Designing a nanobody against a helix-turn-helix regulator

How does a binder grip a surface that mixes greasy side chains with charged and polar ones? This site, on a helix-turn-helix transcriptional regulator from Bacillota, sets leucine, isoleucine and phenylalanine beside glutamate, lysine and histidine, across helices and their adjoining loops. A nanobody has to cover nonpolar surface without leaving buried polar groups short of partners. All structures and outcomes described here are model predictions, and none comes from an experiment.

Target sequence: MLHSCFPERLKSLRQEKNMLQQDLAEHLKVSKSTISGWEVGRNQPNYDTLIELSIFFGVSVDYLIGRRNY

Starting nanobody: QVQLQESGGGLVQAGGSLRLSCAASGGTKFIFAMAWFRQAPGKAREFAAGIVVNGAITDYEDSVKGRFTISRDNAKNTMYLQMNSLKPEDTAVYYCAARVVARLEGLFEEEKMDYWGKGTQVTVSS

Predicted starting complex, target first:
Amino acid sequence: MLHSCFPERLKSLRQEKNMLQQDLAEHLKVSKSTISGWEVGRNQPNYDTLIELSIFFGVSVDYLIGRRNY
Amino acid sequence: QVQLQESGGGLVQAGGSLRLSCAASGGTKFIFAMAWFRQAPGKAREFAAGIVVNGAITDYEDSVKGRFTISRDNAKNTMYLQMNSLKPEDTAVYYCAARVVARLEGLFEEEKMDYWGKGTQVTVSS
Repeated sequence: MLHSCFPERLKSLRQEKNMLQQDLAEHLKVSKSTISGWEVGRNQPNYDTLIELSIFFGVSVDYLIGRRNY
Repeated sequence: QVQLQESGGGLVQAGGSLRLSCAASGGTKFIFAMAWFRQAPGKAREFAAGIVVNGAITDYEDSVKGRFTISRDNAKNTMYLQMNSLKPEDTAVYYCAARVVARLEGLFEEEKMDYWGKGTQVTVSS
């Protein structure tokens, strides 16, 4: 998995929705530290969470993990 | 807070069609999934059809598959239920529901829905 693109793409998508990390954490039922860890590349979401993020933000999983630019 | 308003219910003869609408307003950018539930007289409310906000996943209760089609217009924040080949057993109050928790676990379970409309009556005469 090409996780090096994921942290920055997640951060950008969250910011485009005018969401704080805490806001996203509440919608995903995870801790704020989980979101911040994803956005700095410390941790990675599991496969179900990638699907959930793709639905929520309206992007492909391939975009999130760096396989596509869309 | 998300507000949901159903419309399009009414009386129709068996074999006919209706299109229900559910307009969402308020915090709509946080909606993850929406669903239609129905409650027939004297029965528990049950799932009929569901859709995730990006349209990638839809699901239907077995008795409506092939007859009902769920869709969503994201620009209008409106969900639709096209109901064809209606039967008297489809007679129910139809409720729109929305989920803002972005999890696939229990995706269209009634207890996982965060917001509910007031319902619209659909009556199918024989």

Numbering runs sequentially along each chain and follows no antibody scheme. At the start, the binder's CDR1 loop meets target K17, M19, H27, E52, I55 and F56, CDR2 rests on target I55, and CDR3 spans target H27 to K29 and the helix carrying E52. Each design is made from the parent sequence, meaning the best so far, and is compared with it.

What does V100S do in CDR3, where the binder's valine lies against target H27 and hydrogen-bonds to it through the backbone?

Result: Predicted binding is reduced, and the parent sequence stays. Serine keeps the backbone bond but loses the packing, which suggests that the valine's nonpolar bulk matters. Binder K29 also loses its hydrogen bonds to target K17, and binder V53 its contact with target I55.

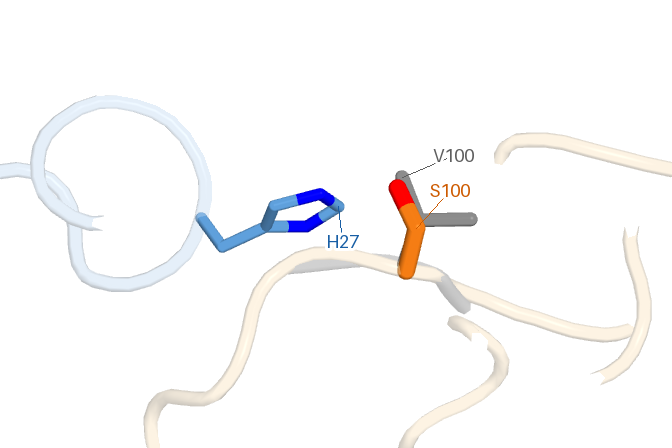
V100S beside target H27, with the old side chain in gray, the new one in orange and the target in blue. Here and below, any dashes link polar atoms that lie close in one sampled model; some don't hold up in repeat predictions, and the text doesn't count them.

In CDR2, binder N54 touches target I55. How does N54F fare?

Result: The change is predicted to improve binding and enters the parent sequence. The phenylalanine reaches target G58 and V59 as well as I55, probably because its broad ring covers more surface. Elsewhere, binder F30 gains contact with target F56, while binder V53 leaves target I55.

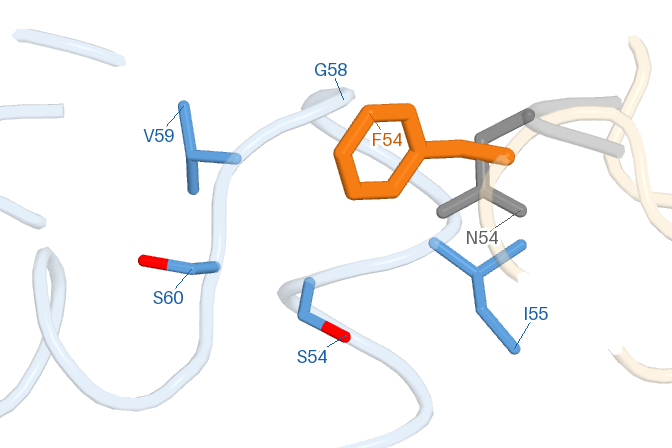
N54F with target S54, I55, G58, V59 and S60.

What happens when F54I replaces that ring, which lies on target I55, G58 and V59, with a branched aliphatic side chain?

Result: Predicted binding is greatly reduced, so F54 stays. No reliable bound arrangement emerges. Hydrophobicity alone seems insufficient here, and branching close to the backbone may fit poorly where asparagine and phenylalanine are both accommodated.

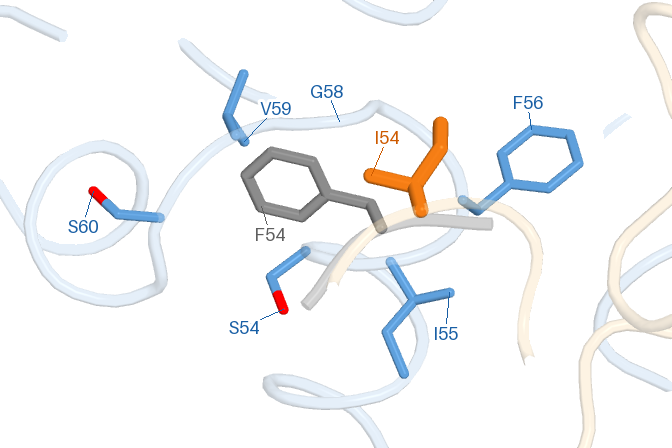
F54I with nearby target residues, including I55, G58 and V59.

Binder F32, in CDR1, sits against target E52, I55 and F56. What is the effect of F32G?

Result: It is predicted to be very harmful and is dropped. The nanobody can no longer be placed with confidence. Removing the side chain probably leaves a gap over the target helix and may also loosen the loop.

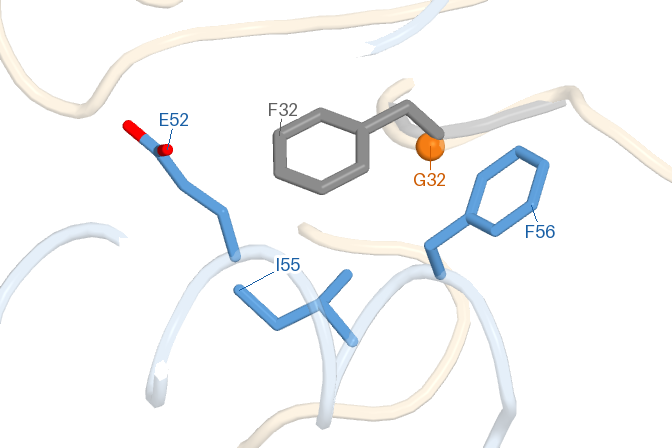
F32G laid onto the parent's pose, with target E52, I55 and F56.

How does F32I do, with isoleucine replacing the same ring against target E52, I55 and F56?

Result: The change is expected to reduce affinity sharply, and F32 is retained. With no dependable model of the complex, the reason is an inference: isoleucine is nonpolar but lacks the reach and flat face of phenylalanine.

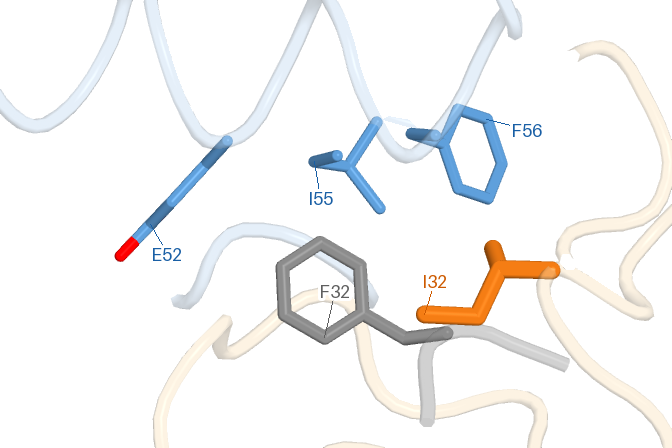
F32I beside target E52, I55 and F56.

Binder I57, in CDR2, only grazes target I55. What comes of I57F?

Result: This design is predicted to impair binding and is set aside. The phenylalanine finds no lasting contact with the target, so its extra bulk apparently adds nothing useful. The contacts say little more about the loss.

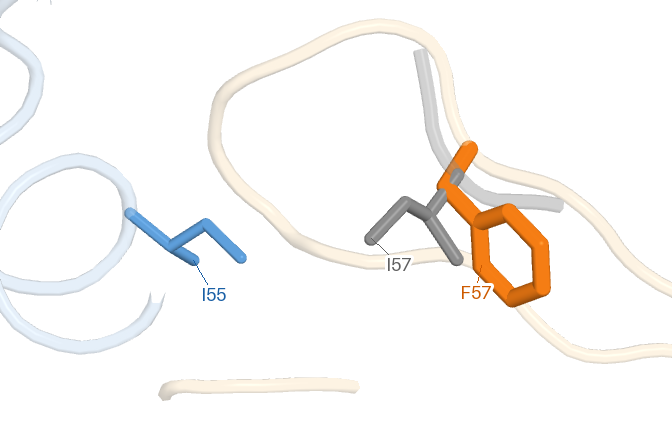
I57F near target I55.

In CDR3, binder R103 leans on target L28 and forms a salt bridge with target E52. What does R103M do?

Result: Predicted binding is strongly reduced, with no trustworthy pose, and R103 stays. Methionine offers a long nonpolar chain but no charge, so leaving the glutamate without its partner is a likely cause.

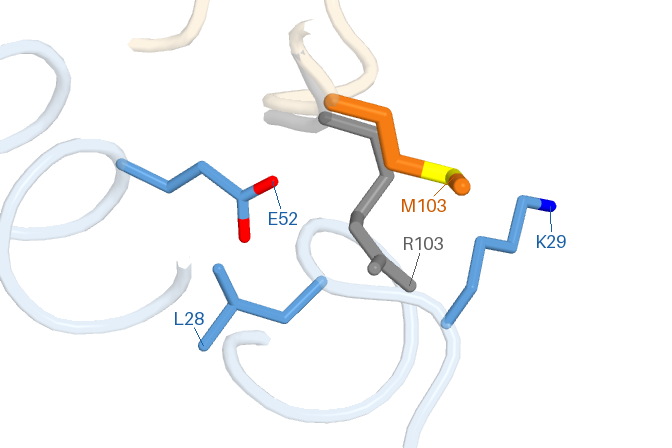
R103M laid onto the parent's pose, with target L28, K29 and E52.

What if V100Q puts a longer, polar side chain in place of the valine that contacts target H27?

Result: The change is predicted to diminish binding greatly and is not kept. The binder's placement becomes uncertain. Flexible glutamine may be a poor substitute for a compact nonpolar group against the histidine ring.

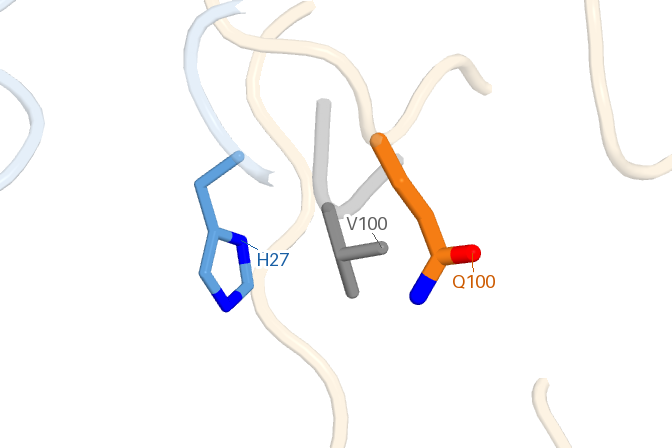
V100Q beside target H27.

The ring of binder F32 touches acidic E52 as well as I55 and F56 on the target. How does F32R, which brings a positive charge, compare?

Result: It is expected to reduce affinity severely, and the parent sequence stands. No convincing complex is modelled. Any attraction to the glutamate presumably fails to repay the cost of putting a charge against two hydrophobic residues.

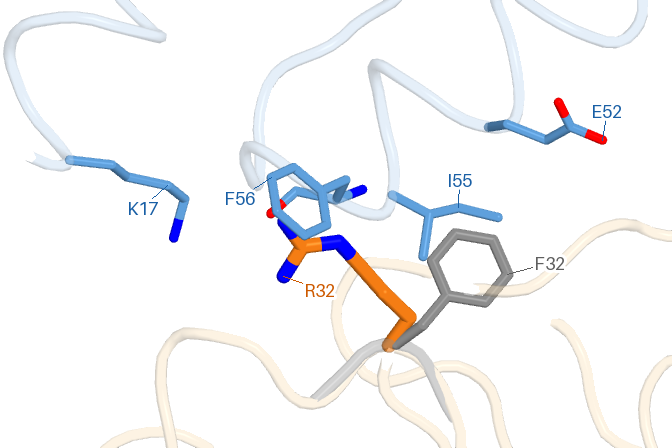
F32R laid onto the parent's pose, with target K17, E52, I55 and F56.

Binder V101, in CDR3, rests against target K29. What follows from V101Y?

Result: Tyrosine is predicted to be very harmful here, so valine remains. The design has no well-defined bound position. A large ring may crowd this stretch of the loop, whose neighbours on both sides hydrogen-bond to target H27.

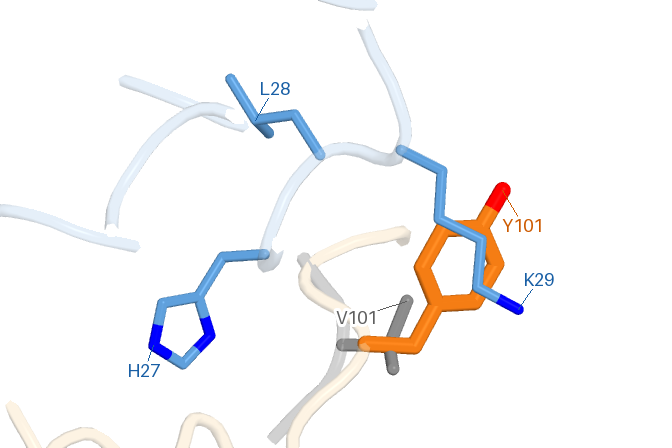
V101Y with target H27, L28 and K29.

Binder V100 meets target H27 with both its side chain and its backbone. What is the effect of V100P?

Result: Predicted binding is greatly reduced, no reliable pose is found, and the change is discarded. Proline lacks an amide hydrogen and restricts backbone shape, and either property could disturb the pairing with the histidine.

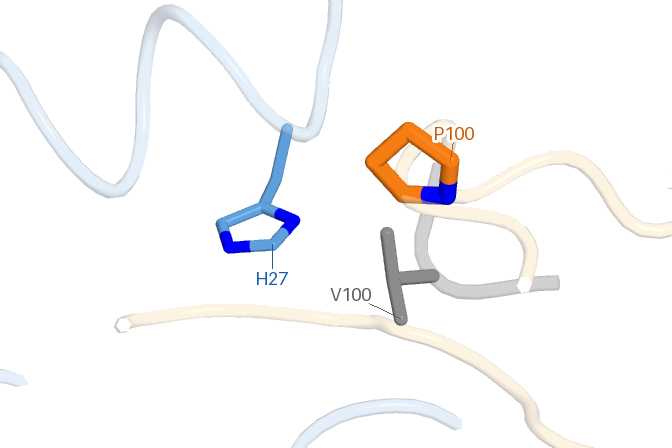
V100P next to target H27.

Further along CDR3, binder L104 contacts target I51 and E52, and its backbone hydrogen-bonds to that glutamate. How does L104H fare?

Result: The change is predicted to impair binding badly, and L104 stays. The complex is too uncertain to read contacts from. A polar imidazole may suit the hydrocarbon surface of this helix less well than leucine does.

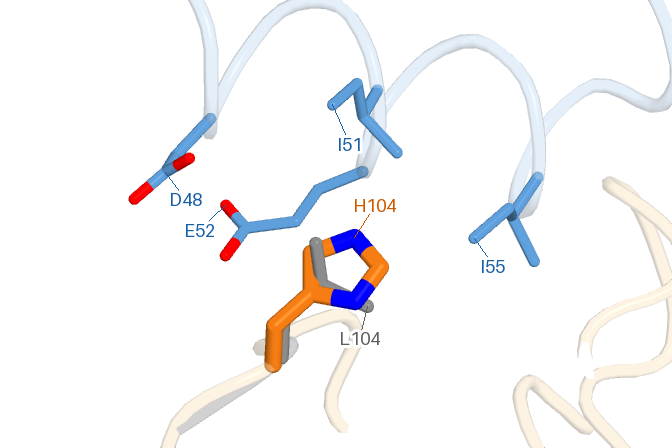
L104H laid onto the parent's pose, with target D48, I51, E52 and I55.

Binder A102, in CDR3, makes a backbone-to-backbone hydrogen bond with target H27 and touches target F56. What does A102I do?

Result: Predicted binding is improved, and A102I joins N54F in the parent sequence. Isoleucine keeps both interactions and adds packing against target H27, L28 and E52, apparently filling space between the two helices that alanine leaves open. Binder K29 gains a hydrogen bond to the backbone of target N18, and binder L104 reaches target I55. Meanwhile, binder F30 loses target F56, and binder F54 loses target I55 and V59.

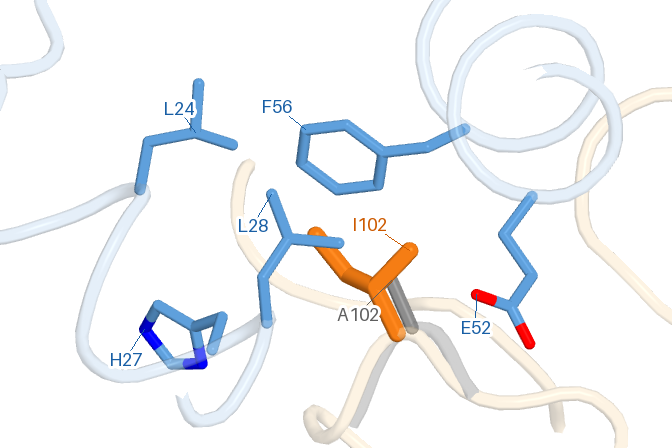
A102I among target L24, H27, L28, E52 and F56.

Binder L104 now lies against target E52 and I55, with its backbone still bonded to E52. What happens with L104S?

Result: This design is expected to reduce affinity greatly and is dropped. It yields no credible bound structure. Serine could in principle make the same backbone bond, so, as with histidine, the loss of leucine's nonpolar packing is the likelier problem.

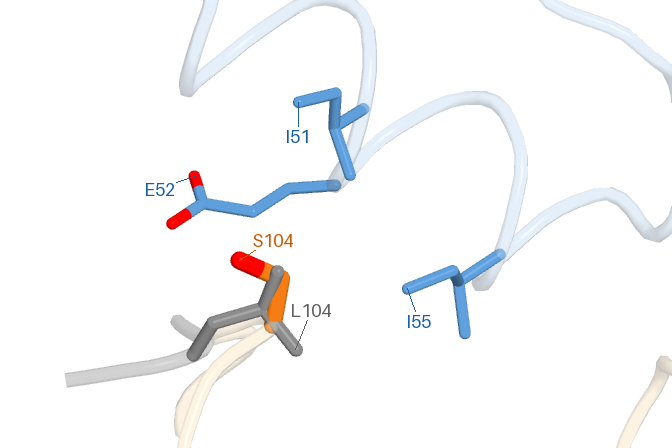
L104S with target I51, E52 and I55.

In CDR2, binder V52 touches target I55. What comes of V52T, which swaps a methyl group for a hydroxyl?

Result: The change is predicted to boost binding greatly and is carried into the parent sequence. Threonine still touches target I55. Binder F54 gains contact with target F56, and binder I57 settles on target I55, while binder K29 loses its bond to the backbone of target K17 and binder F32 leaves target E52. A subtle reseating of CDR2 is possible, but the contacts do not clearly explain so large a gain.

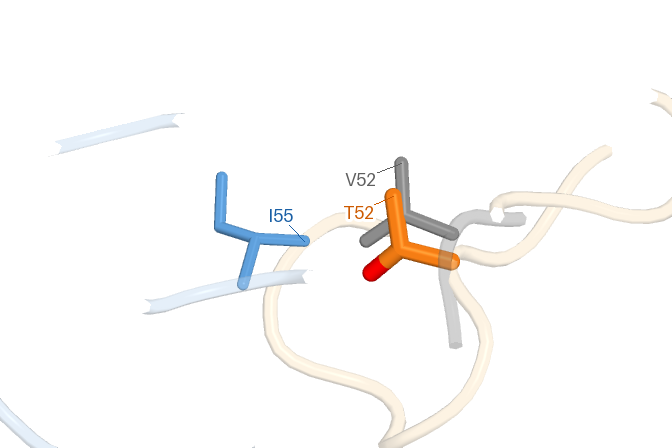
V52T beside target I55.

How does V100Y do, with an aromatic ring replacing the valine that packs and hydrogen-bonds at target H27?

Result: It is predicted to be very harmful, and V100 stays. Tyrosine preserves both the backbone bond and the packing on the histidine, so the contacts do not account for the loss. Together with serine, glutamine and proline, it suggests that valine's size and shape suit this position particularly well.

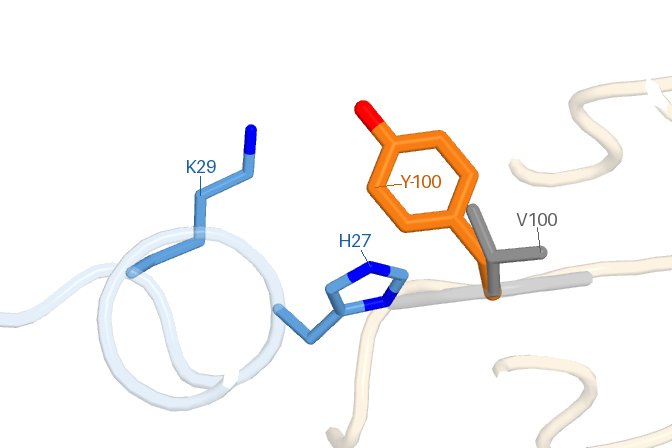
V100Y with target H27 and K29.

Binder F54 now lies along target F56, F57 and G58. What is the effect of enlarging its ring with F54W?

Result: Predicted binding is essentially unchanged, and the parent sequence keeps F54. Tryptophan covers target F57 and G58 and trades packing on target F56 for a hydrogen bond to that residue's backbone. Either flat aromatic ring seems to serve.

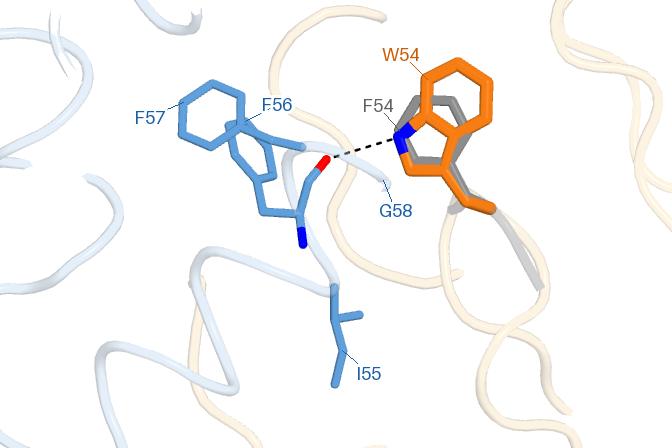
F54W with target I55, F56, F57 and G58.

Binder A56, in CDR2, makes only glancing contact with target I55. What does A56Y do?

Result: The change is predicted to diminish binding and is not adopted. Tyrosine lies against target I55 and G58 and hydrogen-bonds to the G58 backbone, so the loss comes despite added contacts. Loop strain or the cost of stripping water from polar groups might outweigh them.

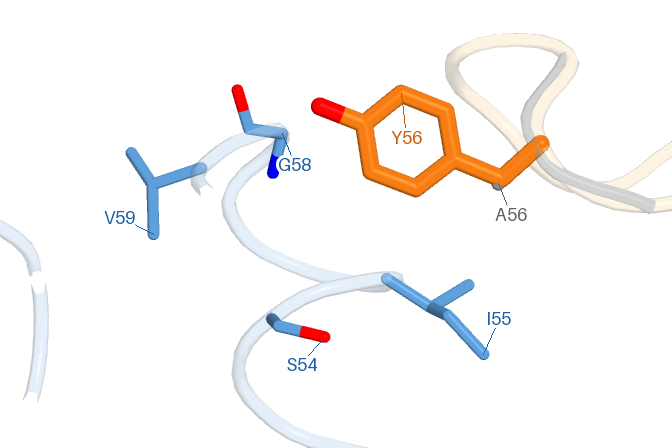
A56Y with target S54, I55, G58 and V59.

Binder F32 now rests on target I55 and F56. What happens when F32Y adds a hydroxyl to its ring?

Result: Predicted binding is sharply reduced, the pose becomes uncertain, and F32 remains. The hydroxyl may find neither room nor a partner. Alongside glycine, isoleucine and arginine, this points to a snug, nonpolar site shaped for phenylalanine.

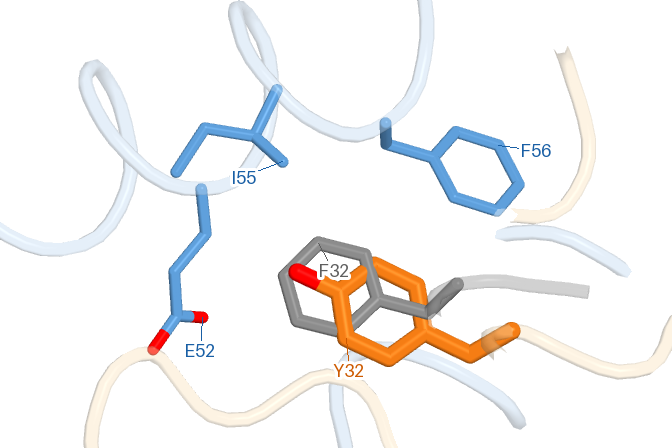
F32Y beside target E52, I55 and F56.

The best design overall is N54F/A102I/V52T. Its predicted binding is greatly improved over the starting nanobody, and its interface is modelled with confidence.

Final sequence: QVQLQESGGGLVQAGGSLRLSCAASGGTKFIFAMAWFRQAPGKAREFAAGITVFGAITDYEDSVKGRFTISRDNAKNTMYLQMNSLKPEDTAVYYCAARVVIRLEGLFEEEKMDYWGKGTQVTVSS

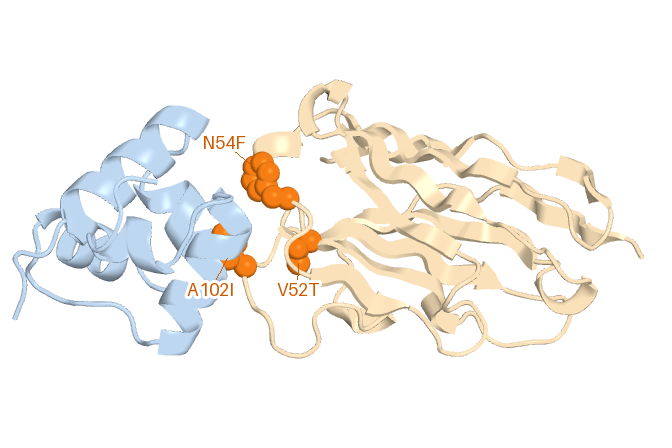
The final complex, with the target in pale blue, the binder in pale orange and the side chains changed by N54F/A102I/V52T as orange spheres.

What does this target want from a binder? In CDR3, the predictions favor backbone hydrogen bonds supported by closely fitted side chains. Binder positions 100 and 102 both bond to target H27, with compact valine preferred at 100 and isoleucine over alanine at 102, where it reaches target H27, L28, E52 and F56. Valine at 101 rests on target K29, positively charged arginine at 103 pairs with target E52, and nonpolar leucine at 104 covers target E52 and I55.

In the other loops, the predictions favor covering the hydrophobic patch around target I55 and F56. That means phenylalanine at binder position 32, threonine over valine at 52, and phenylalanine or tryptophan at 54, next to target F57 and G58. Binder K29, F30 and V53 also contact the target in the final model, but no design tests them.

The predictions disfavor replacing binder F32 or V100 with any residue tried, removing the charge at 103, making 104 polar, putting isoleucine at 54, and adding large rings at 56, 57 or 101. Extra bulk is expected to help only where its shape fits, and added contacts alone do not ensure better predicted binding.